User: The target is 2-amino-4-hydroxy-6-hydroxymethyldihydropteridine pyrophosphokinase from Acidobacteriota.

Target sequence: MLNAARVLIATGNELLTTDRGLLTTTADCGILIGITTDNCLFRSKTNTNIYVGLGSNLGDRARNLLLGVRGMLEAGLEINRLSNIYETEAISETPQPAFLNMVAELKATSAPPPEKLLARLLRVEYALGRTRDVRMGPRTLDLDLLLYSDETSNSDFLTLPHPRLHERRFVLVPLAELAPNVMHPTLKKTISELLAETSDASAVTRWQP

Starting minibinder: GVKKLTPQEAARILVKVQKEVKSLENGEEEIDDPVTDEEMASLQAFFEDLAARAGEAKPFLKFLNKLKAKLKALKAQ

Reply: Every structure and binding change discussed here is a computational prediction, not a measurement.

User: Which direction does binding move with L14K+E56Q?

Reply: Sharply downward, in the prediction. In the starting parent, binder Leu14 on helix 1 rests against target Arg70 and Leu73, while binder Glu56 on helix 3 forms a salt bridge with target Arg132. The variant cannot be placed reliably. A lysine near target Arg70 may be repelled, and glutamine lacks the charge for the bridge, but this round cannot separate those effects.

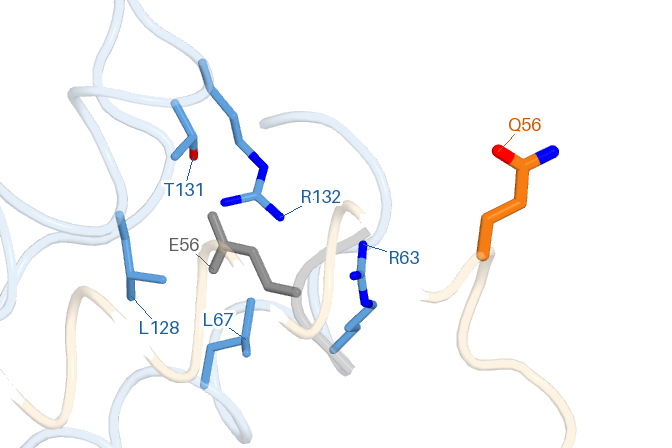
E56Q is overlaid on the parent's pose near target Arg63, Leu67 and Arg132, with the old side chain gray, the new one orange and target residues blue. Throughout, dashed lines are the polar contacts of just the one model drawn; the text follows the consensus of the predictions, so the two can differ.

User: With L14D, would the binder hold on more firmly?

Reply: No, it is expected to hold far less firmly, and no dependable pose emerges. Aspartate might seem a good partner for target Arg70, but it is short, charged and costly to bury. It probably cannot replace leucine's nonpolar contact with that residue and target Leu73.

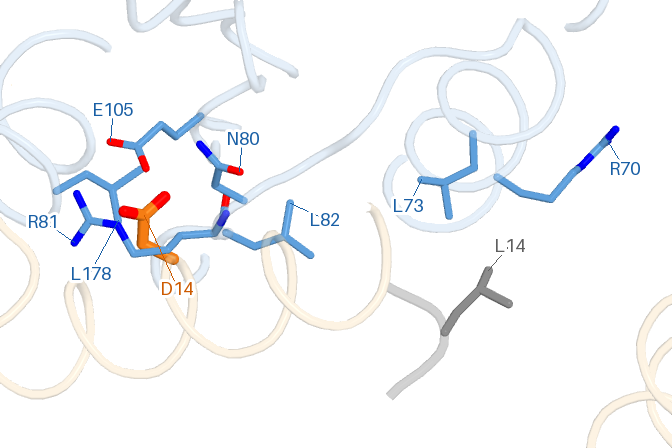
L14D is overlaid on the parent's pose beside target Arg70 and Leu73.

User: True or false: Q18R+P59K would cost some binding.

Reply: True, much of the predicted binding is lost. Binder Gln18 on helix 1 lies against target Leu73 and hydrogen-bonds to its backbone, while binder Pro59 on helix 3 grazes target Arg70. The new contacts are uncertain. Both edits add positive charge, which may be unwelcome around that arginine, but neither can be blamed individually.

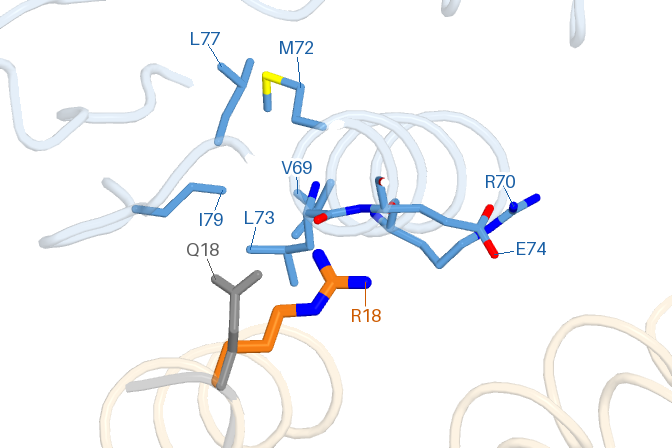
Q18R is overlaid on the parent's pose among target Arg70, Leu73 and Glu74.

User: Would F63R strengthen the grip?

Reply: No, it greatly weakens the modelled grip. Binder Phe63 on helix 3 lies across target Arg70, Leu73 and Glu74. Arginine could in principle pair with the glutamate, but the variant has no trustworthy placement. Losing the nonpolar ring and putting a like charge beside target Arg70 are plausible costs.

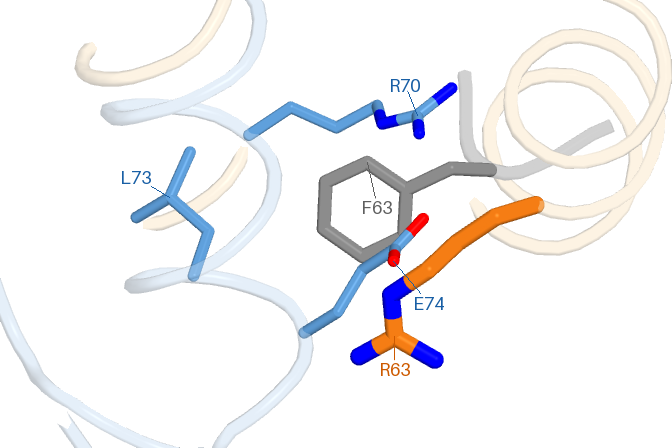
F63R is shown with target Arg70, Leu73 and Glu74.

User: Is L14F+A57V an upgrade?

Reply: No, a large predicted downgrade, with the binding geometry unresolved. Phenylalanine keeps binder position 14 hydrophobic but may be too bulky for leucine's place against target Arg70 and Leu73. Binder Ala57 has no consistent target contact, yet valine is less suited to helices and could unsettle helix 3, so either edit may contribute.

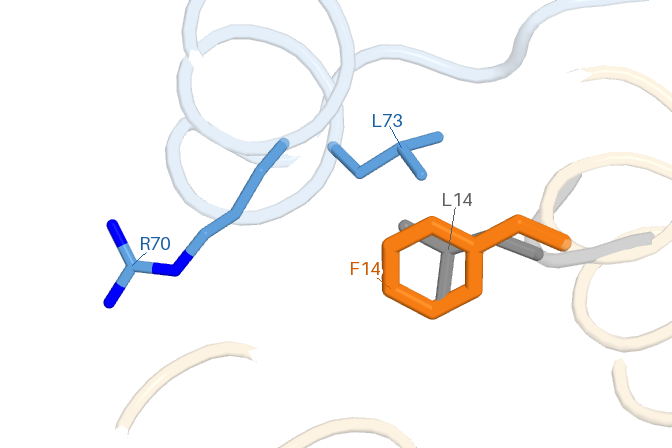
L14F is shown beside target Arg70 and Leu73.

User: Characterise the binding outcome of P59Q.

Reply: Impaired binding is predicted, so the starting design remains the parent. Binder Pro59 only brushes target Arg70, and the glutamine variant gives no reliable pose. The contacts do not explain this loss.

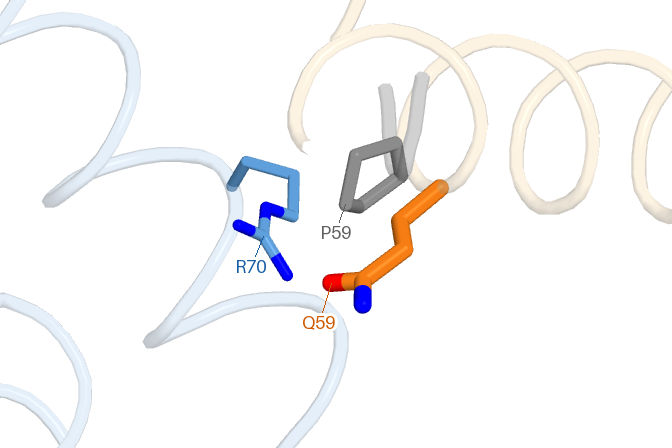
P59Q is shown near target Arg70.

User: Which way does binding move with A54D?

Reply: Upward, according to the model. Binder Ala54 sits in the loop before helix 3 and scarcely reaches target Arg63. Aspartate settles against that arginine and forms a salt bridge, which probably explains the gain. This variant becomes the parent.

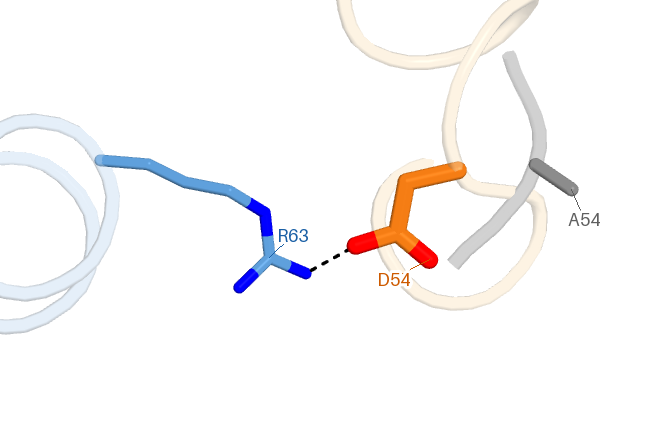
A54D is shown with target Arg63.

User: With Q18D+K19R, would the binder hold on more firmly?

Reply: Yes, far more firmly in the prediction, and both edits join the parent. On helix 1, binder Asp18 leans on target Leu73, as glutamine does in the A54D parent. Binder Arg19 keeps lysine's hydrogen bond to the backbone of target Asn80. Such similar contacts leave the gain unexplained, and the credit belongs to the pair.

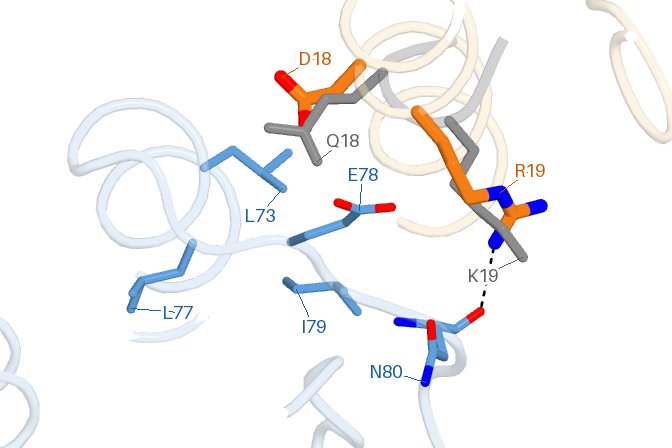
Q18D+K19R is shown with target Leu73, Ile79 and Asn80.

User: True or false: D54F+F60W would cost some binding.

Reply: True, and the computed loss is large. Binder Phe54 only skims target Arg63, giving up aspartate's salt bridge. On helix 3, binder Phe60 contacts target Arg63, Leu66, Leu67 and Arg70, whereas tryptophan keeps just Leu67 and Arg70. Binder Pro7 also loses touch with target Trp207 and Pro209. Both the missing charge and the larger ring could matter.

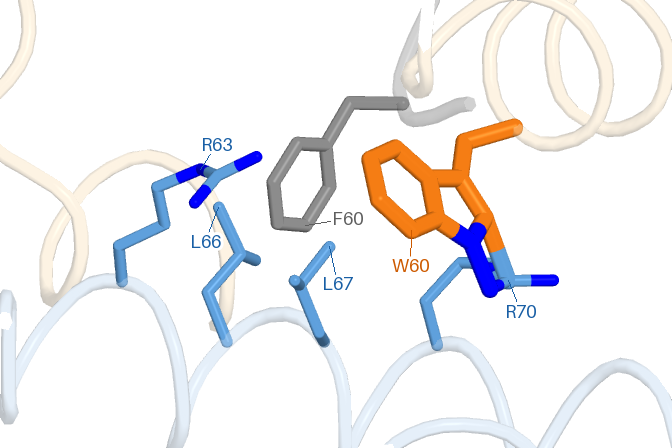
F60W is shown with target Arg63, Leu66, Leu67 and Arg70.

User: Would K22T strengthen the grip?

Reply: No, the predicted grip is much weaker. Binder Lys22 on helix 1 lies against target Glu78, and so does threonine, while binder Glu56 even gains a salt bridge to target Arg63. The contacts therefore do not account for the drop, though losing a long, positive side chain near a glutamate might.

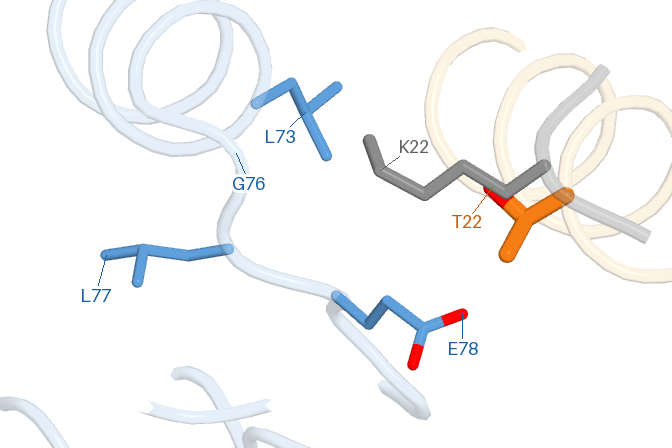
K22T is shown with target Leu73, Leu77 and Glu78.

User: Is E56W an upgrade?

Reply: No, a modelled downgrade. In this parent, binder Glu56 makes only glancing contact with target Arg63. Tryptophan reaches target Leu67, and binder Gln8 gains hydrogen bonds to target Asn84 and the backbone of Ile85. These contacts offer no reason for the loss, and show that added contact need not improve predicted binding.

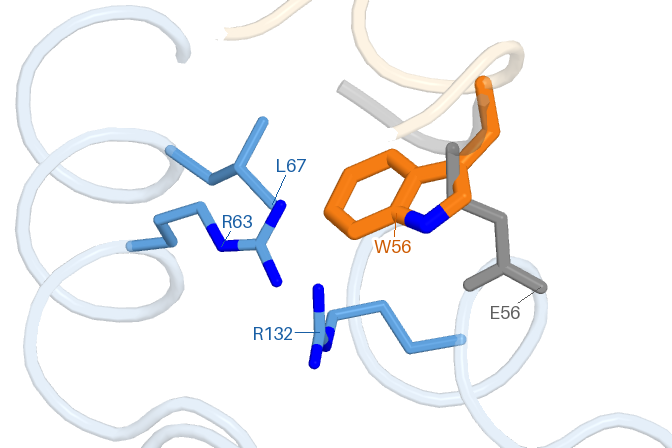
E56W is shown with target Arg63, Leu67 and Arg132.

User: Characterise the binding outcome of F60L.

Reply: Greatly improved binding is predicted, and the edit is carried forward. Binder Leu60 gives up phenylalanine's contact with target Arg63 but keeps Leu66, Leu67 and Arg70. Meanwhile, binder Glu56 settles against target Arg63, binder Pro59 meets target Leu67, and binder Lys22 hydrogen-bonds to the backbone of target Leu73. The smaller hydrophobic side chain may let its neighbours sit more snugly along the target helix.

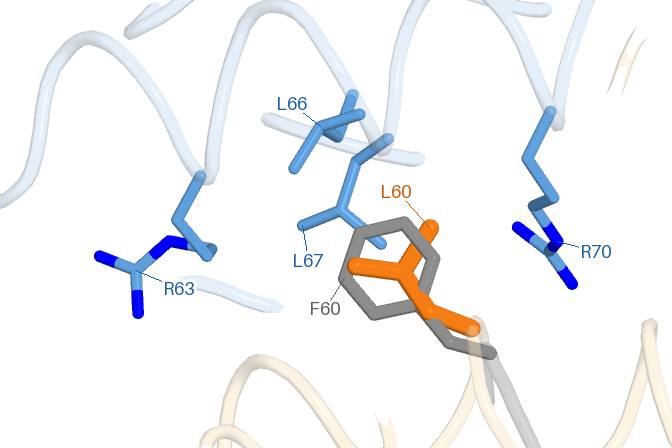
F60L is shown with target Arg63, Leu66, Leu67 and Arg70.

User: Which direction does binding move with S42A+E56G?

Reply: It stays about flat in the model, and the parent is kept. Binder position 42 on helix 2 has no lasting target contact as serine or alanine. Glycine trades binder Glu56's contact with target Arg63 for faint touches on Arg63 and Leu67, while binder Leu50 gains contact with that arginine. The glutamate seems dispensable here, although compensation is possible.

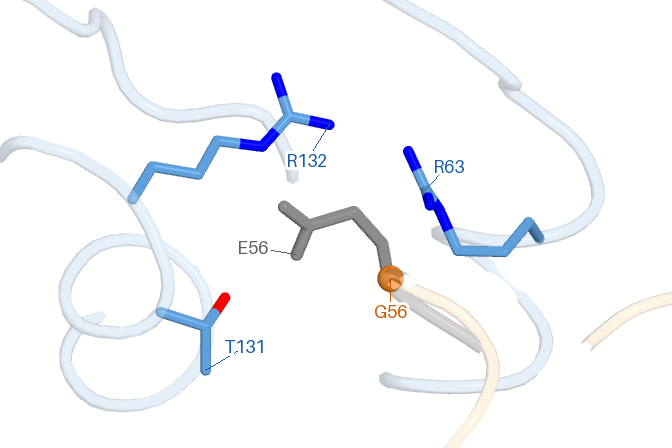
E56G is shown with target Arg63, Thr131 and Arg132.

User: With L60W, would the binder hold on more firmly?

Reply: No, the expected hold is far weaker. Tryptophan keeps target Leu67 and Arg70 and reaches Arg63, but loses Leu66, just as in D54F+F60W. Binder Lys22 loses its hydrogen bond to target Leu73, and binder Glu56 its contact with target Arg63. Binder Asp54 no longer sits close to the like charge of target Asp60, but any relief seems insufficient. Leucine outranks both aromatics at binder position 60, suggesting limited room.

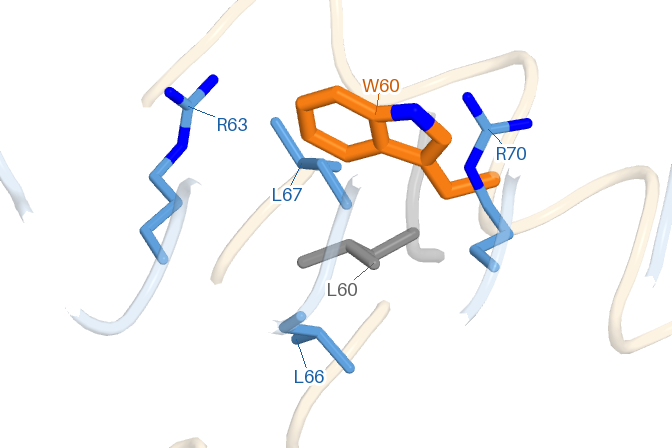
L60W is shown with target Arg63, Leu66, Leu67 and Arg70.

User: True or false: F63Y would cost some binding.

Reply: False; predicted binding is roughly retained, and the parent stays. Tyrosine covers target Arg70, Leu73 and Glu74 as phenylalanine does, and binder Leu50 picks up contact with target Arg63. Together with F63R, this suggests that an aromatic ring suits the site and the hydroxyl adds little.

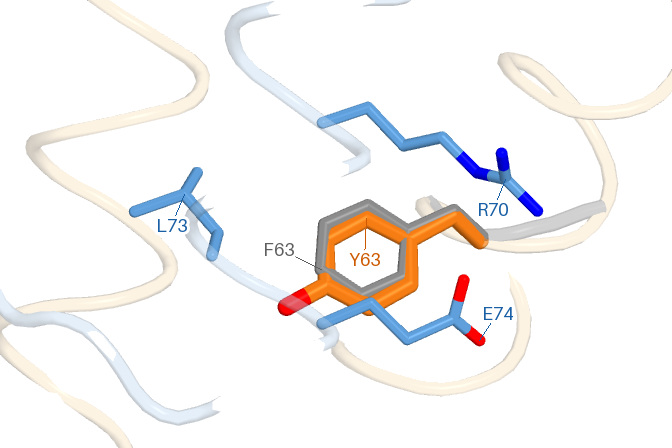
F63Y is shown with target Arg70, Leu73 and Glu74.

User: Would L14V+D54L strengthen the grip?

Reply: No, it weakens the computed grip severely. Binder Val14, shorter than leucine, loses target Arg70 and hardly reaches Leu73. Binder Leu54 touches target Arg63 and avoids the like charge near Asp60, but forfeits the salt bridge. Binder Leu50 gains contact with target Arg63, while binder Lys22 loses its hydrogen bond to target Leu73. Either edit could drive the loss.

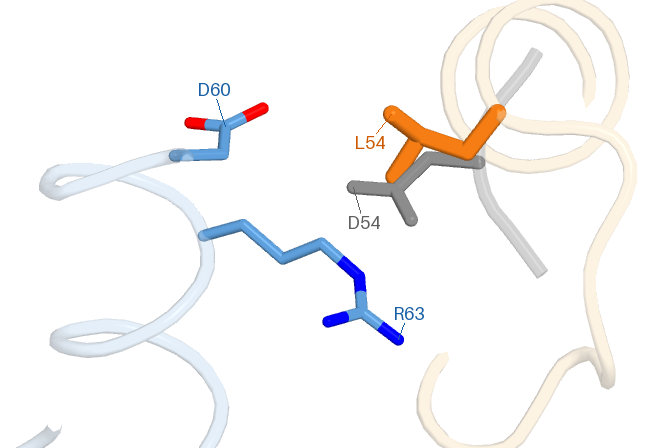
D54L is shown with target Asp60 and Arg63.

User: Which design is best overall?

Reply: The one carrying Q18D+K19R+A54D+F60L, which is predicted to bind far better than the start.

Its sequence is: GVKKLTPQEAARILVKVDREVKSLENGEEEIDDPVTDEEMASLQAFFEDLAARDGEAKPLLKFLNKLKAKLKALKAQ

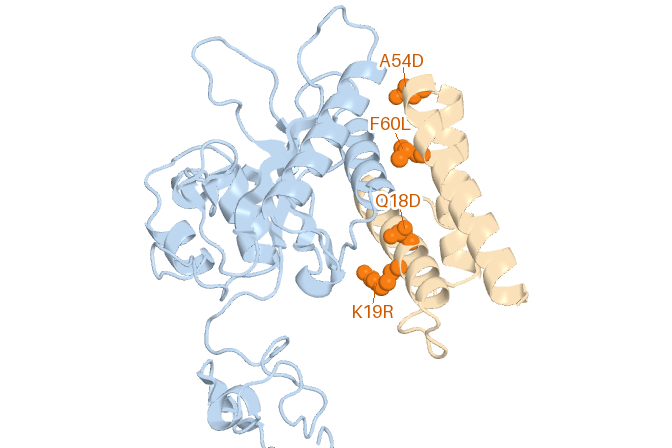
The whole final complex shows the target in pale blue and the binder in pale orange, with side chains that differ from the start as orange spheres.

User: What does this target want from a binder?

Reply: The predictions favor well-fitted nonpolar side chains along the target helix bearing Leu66, Leu67, Arg70 and Leu73. Binder Leu14, Phe46, Leu60 and Phe63 cover it, with leucine preferred at 60 and either phenylalanine or tyrosine suitable at 63. Nearby, binder Val15 meets target Ile79 and Leu82.

Around that core, they favor aspartate at binder position 54 for target Arg63, and binder Asp18 together with Arg19. Long, positive side chains on helix 1 reach the target backbone: binder Arg19 at Ile79 and Asn80, and binder Lys22 at Leu73 and Leu77. The final model also pairs binder Arg12 with target Glu177 and binder Lys66 with target Glu74, though no round tests those bridges.

On the binder, the predictions disfavor aspartate at 14, threonine at 22, tryptophan at 56 or 60, glutamine at 59 and arginine at 63. Every variant replacing binder Leu14 or Asp54 fares much worse, although most carry another edit too.